The target was a CinA family protein from Caldisericota, possibly a single domain of it, with the sequence: MMKNLVEEVGRLLLKEKLTISVAESMTGGLLSEKLTSISGSSGYFMGSVVVYSYYAKERLLSIPHNIIEKYGAISKEIVELLARNVSDLFRTDIGLSVSGNTGPISQENKPIGVVYSGIYFKGDSKVFKEHFSGSREQIREQASDKILERLLEFLKGGQ

The starting design was a 92-residue minibinder with the sequence: MFNINLKDLDNEERLRFPNGEIDLSELEPEDREILKSLLRRAAGDAETMTPISISYEFDGPDHIYIFLTLKDSNGDIFDIILFALRRADRSR

Structure prediction before any mutation:
Amino acid sequence: MMKNLVEEVGRLLLKEKLTISVAESMTGGLLSEKLTSISGSSGYFMGSVVVYSYYAKERLLSIPHNIIEKYGAISKEIVELLARNVSDLFRTDIGLSVSGNTGPISQENKPIGVVYSGIYFKGDSKVFKEHFSGSREQIREQASDKILERLLEFLKGGQ
Amino acid sequence: MFNINLKDLDNEERLRFPNGEIDLSELEPEDREILKSLLRRAAGDAETMTPISISYEFDGPDHIYIFLTLKDSNGDIFDIILFALRRADRSR
């Protein structure tokens, strides 16, 4: 359990008066659940969408179809756009995104367990690529925890 | 069967799901507009969406998280988590 991690992320978001929104795919709502798991999360967490399909990404978050065709949905380009566009949708300071392959089959000729994530803040983006092992459930859990670690590092180093 | 009719959305006070409902008049106007925008985006060109489920989690008396699951005419599933402020009676 990464409870200390979520508590520290939440504390820093509240201290800096920053709001966050999330675009999830393979994590299925787990990342949002972790972010809302502590008392006071309403001070920073403004919403999220789970966009599994290409159509959901295009319709809810206005991702251009040609970008999905060119790079696929499991890509740095897409998580950058997802993070930016979810922050615009919910009018938050930070947009957080995740897209990856939990298996059991390879999608887009990308390895099982490959996960991209993005952090968008005031015109700047950071994108991360991770590779996890295990079952579908284990990959989702590891990705959610790792993305929170990346967010904590961002919050500590960025101001 | 339950349907959300996008043509009636601006006049709707309630959205009904098989397992509950949400009273849009209880949301602050900005939050209500975000929810309507998400519903219209999800529907695309369709006139209706199929409500699948709704649930709530309260964070204090004035704040709720709204969890929605909806299906479009092509069978695509949309899961939305919206943080919203509830309108206080007589707060204005």

The site centred on target strand G47 to V51, which paired with strand 5 of the binder. On one side, target R59, L60, L89 and F90 formed a largely hydrophobic surface facing binder helix 2. On the other, target T36, S41, S42, F45 and M46 met side chains from the binder's sheet. All structures and effects on binding described here are a prediction model's presumably reasonable estimates, and none was measured.

The first design carried E30P in helix 2, and predicted affinity rose. The glutamate had only grazed target R91, and the proline made no lasting contact. The binder shifted, however: its I34 reached target L89, and its L38 moved from target L89 to V49 and L60. Any benefit of the proline was therefore probably indirect. The edit was carried forward.

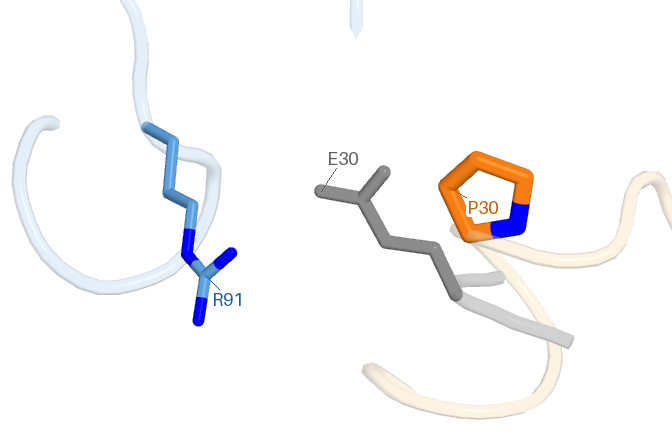
E30P is shown near target R91, with the old side chain in gray, the new one in orange and the target in blue. Here and below, any dashes link polar atoms that lie close in one sampled model; some don't hold up in repeat predictions, and the text doesn't count them.

R41E, also in helix 2, was predicted to be severely damaging and was not retained. The arginine had lain against target L60 and hydrogen-bonded to its backbone, while its own backbone bonded to target R59. With glutamate, the binder could not be placed reliably. A shorter, acidic side chain cannot donate a hydrogen bond to a backbone carbonyl, which may account for the loss.

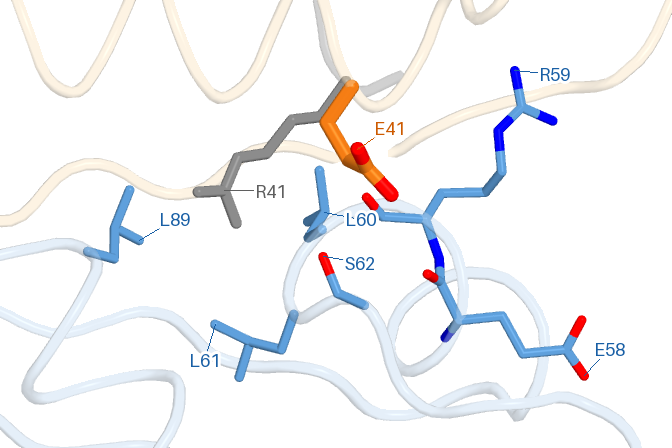
R41E is laid onto the earlier design's pose, beside target E58, R59, L60, L61, S62 and L89.

With L38M in the same helix, predicted affinity fell sharply, and leucine was kept. Leucine had rested on target V49 and L60, whereas methionine lay against L60 and L89. Across the interface, binder H63 lost contact with target T36, S41 and F45. The branched leucine may have seated the helix in a way that a flexible chain of similar hydrophobicity could not.

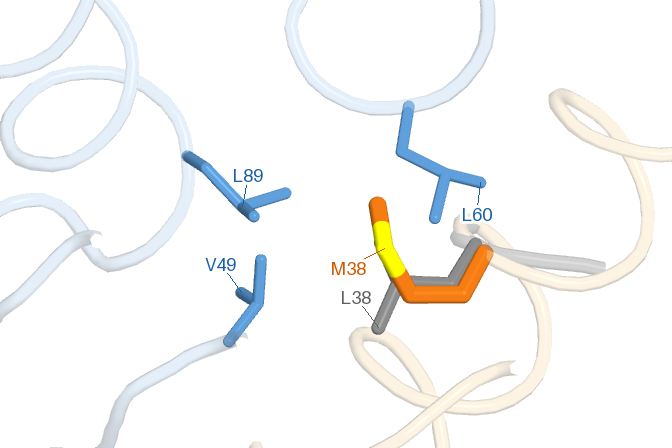
L38M is shown with target V49, L60 and L89.

The design with F83Y in strand 5 was expected to be a weaker binder and was set aside. In the best design so far, the phenylalanine touched target S32 and F45 and paired its backbone with target S48. Tyrosine kept only the F45 contact, and binder H63 parted from target S41 and F45. The added hydroxyl seemed hard to accommodate, having found no hydrogen-bonding partner on the target.

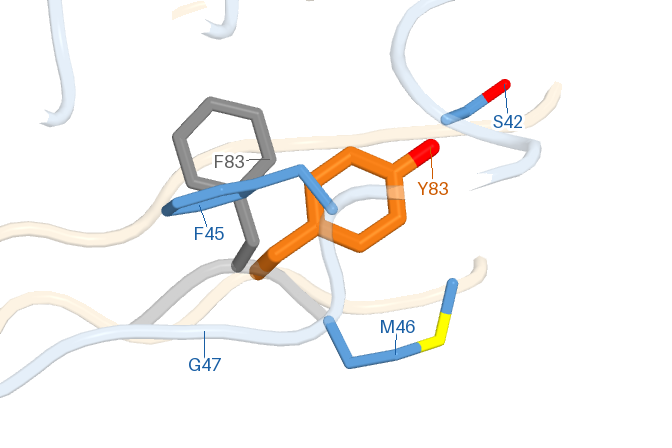
F83Y is shown with target S42, F45, M46 and G47, with the old binder laid onto the new pose.

D31F in helix 2 was predicted to be neutral and was not adopted. The aspartate had scarcely reached target M46, while the phenylalanine settled against both M46 and F90. An aromatic ring suits such nonpolar neighbours, so the contacts did not explain the lack of benefit.

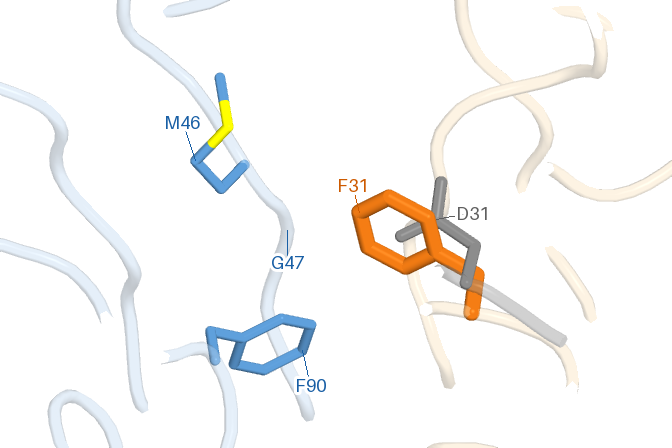
D31F is shown with target M46, G47 and F90.

Predicted affinity fell with L85E in strand 5, so leucine stayed. It had leaned on target S42, but the glutamate made no persistent contact. Binder D62 also lost touch with target S42, as did binder H63 with target S41. The carboxylate probably favored solvent, loosening this end of the interface.

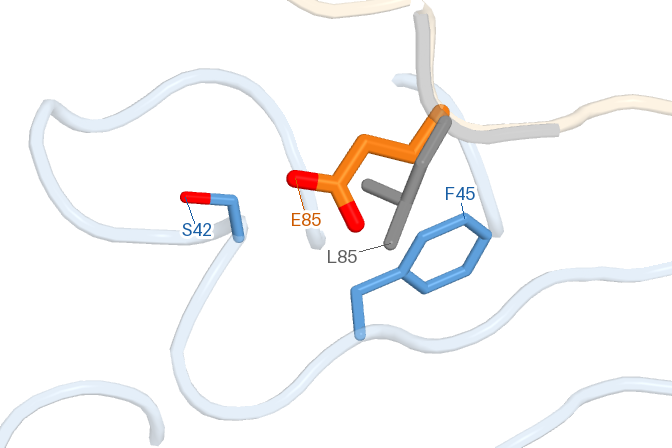
L85E is shown with target S42 and F45.

I34V in helix 2 was predicted to be tolerated, without gain, and isoleucine remained. Both side chains contacted target L89 and F90, suggesting that the smaller branched residue was enough to cover this patch. Elsewhere, binder F83 gained a contact with target T36, while binder F78 lost its contact with target A56.

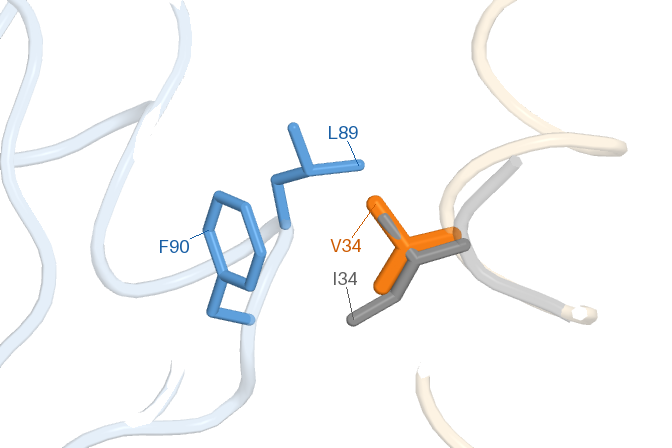
I34V is shown with target L89 and F90.

The R41V design was expected to be a far weaker binder and was dropped. Where arginine had held helix 2 against target R59 and L60, valine left the binder without a dependable position. Since a small hydrophobic residue fared as poorly as an acidic one, the likely cause in both cases was the loss of arginine's reach and hydrogen-bond donors.

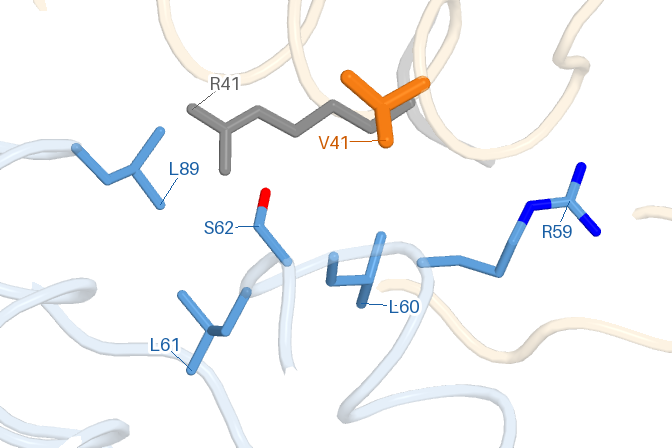
R41V is laid onto the earlier design's pose, beside target R59, L60, L61, S62 and L89.

F83R in strand 5 was predicted to be beneficial. In place of phenylalanine's contacts with target S32 and F45, the arginine lay along target S42 and M46 and hydrogen-bonded to the S42 backbone. Its own backbone paired with target M46 instead of S48, as in the starting design. The binder shifted, bringing its I34 to target R91 and its L38 to target L89 and F90. Arginine plausibly suited the position by combining a nonpolar stem with a flexible, hydrogen-donating tip. E30P/F83R became the best design so far.

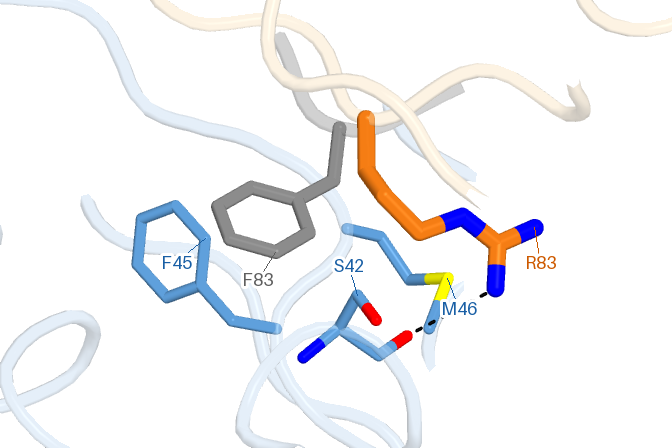
F83R is shown with target S42, F45 and M46, with the old binder laid onto the new pose.

On this background, I34R in helix 2 left predicted affinity about the same and was not kept. Isoleucine had rested against target F90 and R91, whereas arginine gave up that packing and put its positive charge near R91. Neither change exacted an evident price, perhaps because the position lay at the solvent-exposed rim of the site.

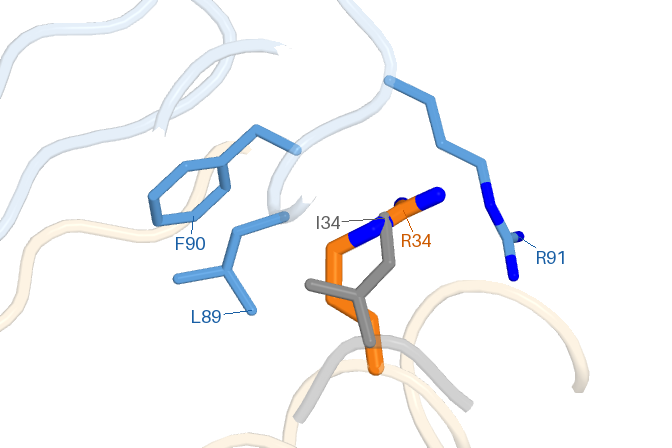
I34R is shown with target L89, F90 and R91.

P30E, which restored the starting residue in helix 2, was predicted to be neutral, and proline stayed. The proline had only brushed target R91, and the glutamate formed no stable contact despite its complementary charge. The earlier advantage of proline thus appeared to depend on context, and was no longer evident with arginine at binder position 83.

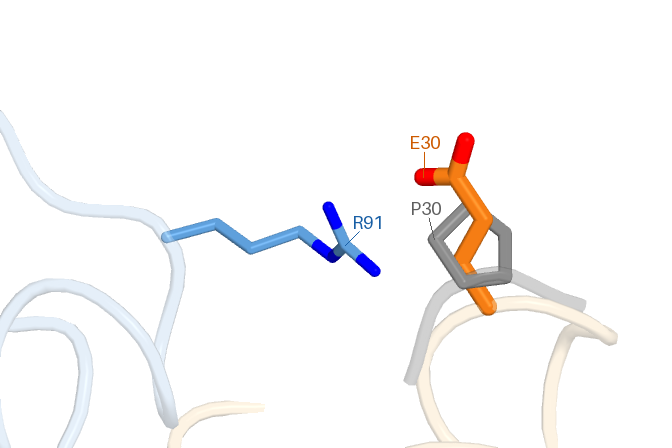
P30E is shown with target R91.

Y65P in strand 4 was predicted to be deleterious and was discarded. The tyrosine had covered target T36, S42 and F45 and hydrogen-bonded to S41 and the S42 backbone. Proline maintained none of this, and as the binder shifted, its R41 lost contact with target S62 and L89. Besides removing the ring and hydroxyl, proline may have distorted the sheet, since it lacks a backbone amide hydrogen.

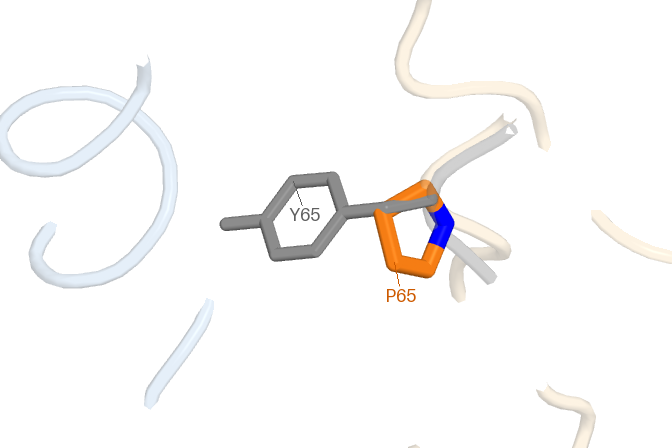
Y65P is shown with the old binder laid onto the new pose and no target residue close enough to be drawn.

With D79A in strand 5, predicted affinity was essentially unchanged, and aspartate was retained. Both residues touched target V50 and paired with it backbone to backbone, an interaction that should not require the carboxylate. Binder I34 lost contact with target R91, and binder A42 lost its backbone hydrogen bond to target R59, with no apparent cost.

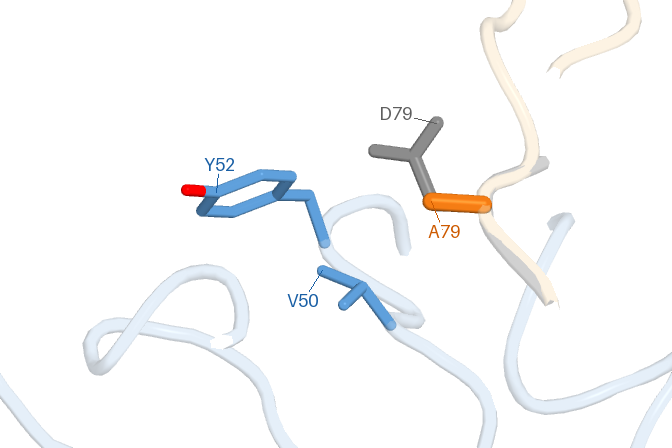
D79A is shown with target V50 and Y52.

A42I in helix 2 was predicted to be advantageous. The alanine's backbone had hydrogen-bonded to target R59, whereas isoleucine made only glancing contact with R59 and L60. These contacts did not explain the gain, although a moderately larger hydrophobic side chain may have filled space beside the helix. E30P/A42I/F83R became the best design so far.

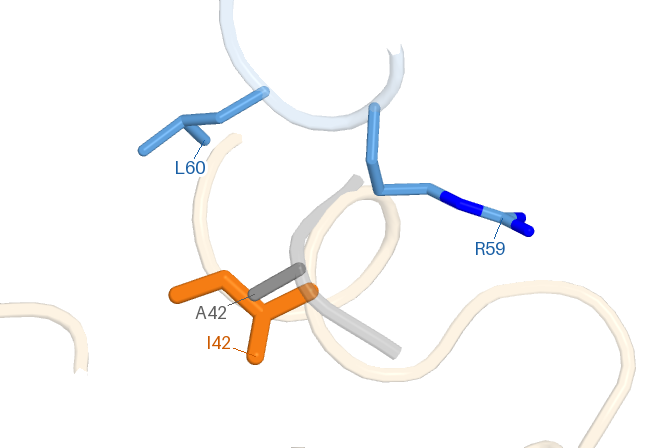
A42I is shown with target R59 and L60.

Predicted affinity fell steeply with I42Y, so isoleucine was kept. It had sat lightly against target R59 and L60, but with tyrosine no convincing arrangement of the complex emerged. Taken with the alanine result, this suggested room for a medium aliphatic side chain but not for a long aromatic one with a polar tip.

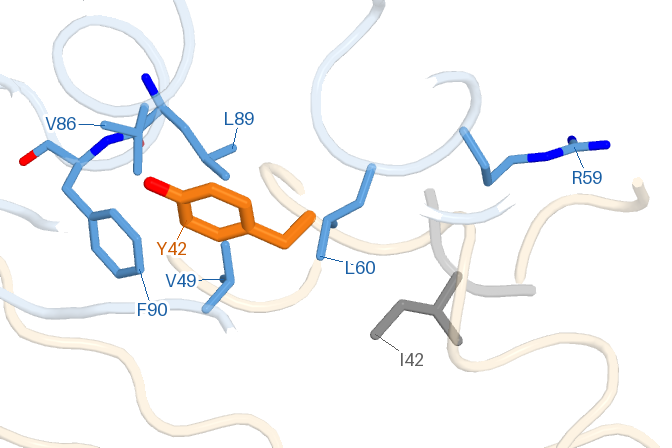
I42Y is laid onto the earlier design's pose, beside target V49, R59, L60, V86, L89 and F90.

The design carrying R83V in strand 5 was expected to be a much weaker binder, and arginine remained. Valine touched target S42, F45 and M46 but lacked arginine's hydrogen bonds to the backbones of S42 and M46. Binder D59 also lost its bonds to the backbones of target G40 and S41. Nonpolar contact alone therefore seemed a poor substitute for this polar network.

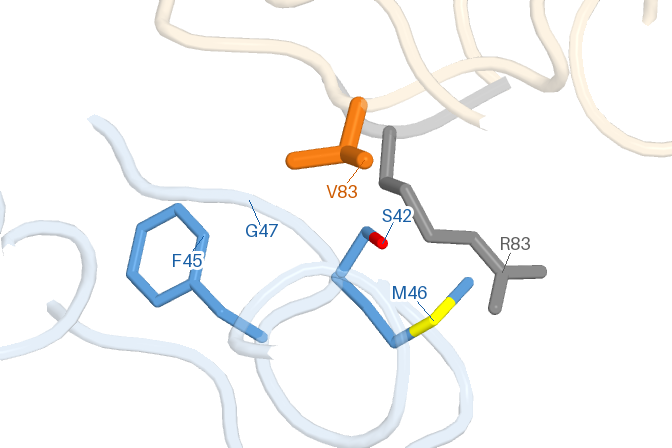
R83V is shown with target S42, F45, M46 and G47.

E33W in helix 2 was predicted to be damaging and was not adopted. Glutamate and tryptophan both merely skimmed target R91, while binder L38 and I80 gained contacts with target L60 and V49, respectively. The contacts offered no clear reason for the decline, though removing a negative charge near target R91 may have contributed.

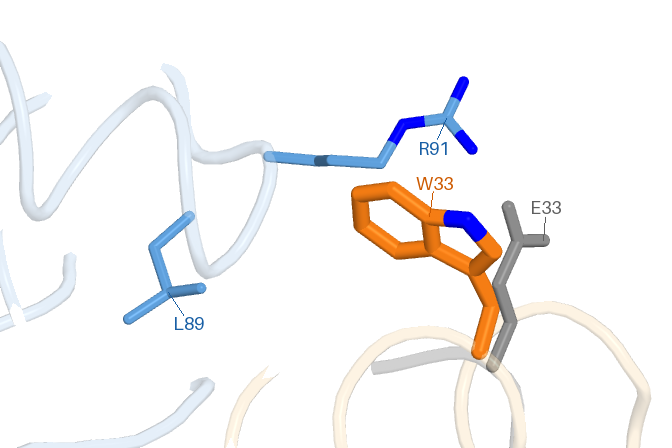
E33W is shown with target L89 and R91.

The best design overall was E30P/A42I/F83R, which had a confidently modelled interface and was expected to be a far stronger binder than the starting design. Its sequence was: MFNINLKDLDNEERLRFPNGEIDLSELEPPDREILKSLLRRIAGDAETMTPISISYEFDGPDHIYIFLTLKDSNGDIFDIILRALRRADRSR

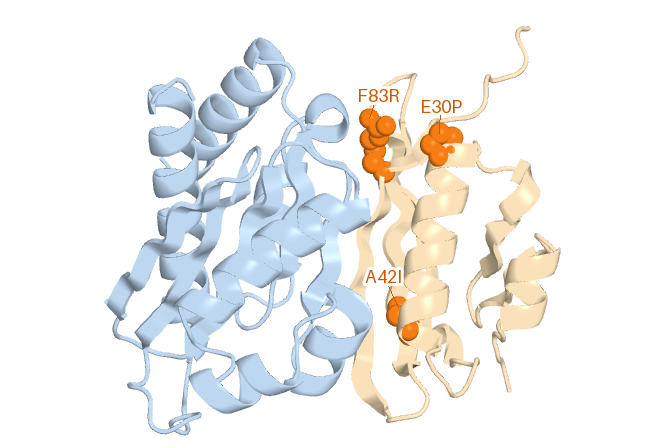
The final complex is shown with the target in pale blue, the binder in pale orange and the side chains changed by E30P/A42I/F83R as orange spheres.

Taken together, the predictions favored a binder that paired the backbone of its residues 79, 81 and 83 with target V50, S48 and M46 and was anchored on both sides of that strand. Around target S42, they favored binder side chains able both to pack and to hydrogen-bond, namely arginine at 83 and tyrosine at 65, accompanied by D59, which was never varied. Leucine was preferred to glutamate at binder position 85. Against target L60, L89 and F90, they favored a helix with arginine at 41, leucine at 38 and a medium aliphatic residue such as isoleucine at 42.

Binder positions 31, 34 and 79 accepted the substitutions tried, and proline at 30 helped in only one context. The predictions argued against short or acidic residues at 41, methionine at 38, bulky aromatics at 33 or 42, proline at 65, and tyrosine or valine at 83. Added hydrophobic contact was not enough by itself to raise predicted affinity, which appeared to depend more on side-chain shape and on hydrogen bonds to the target's exposed backbone.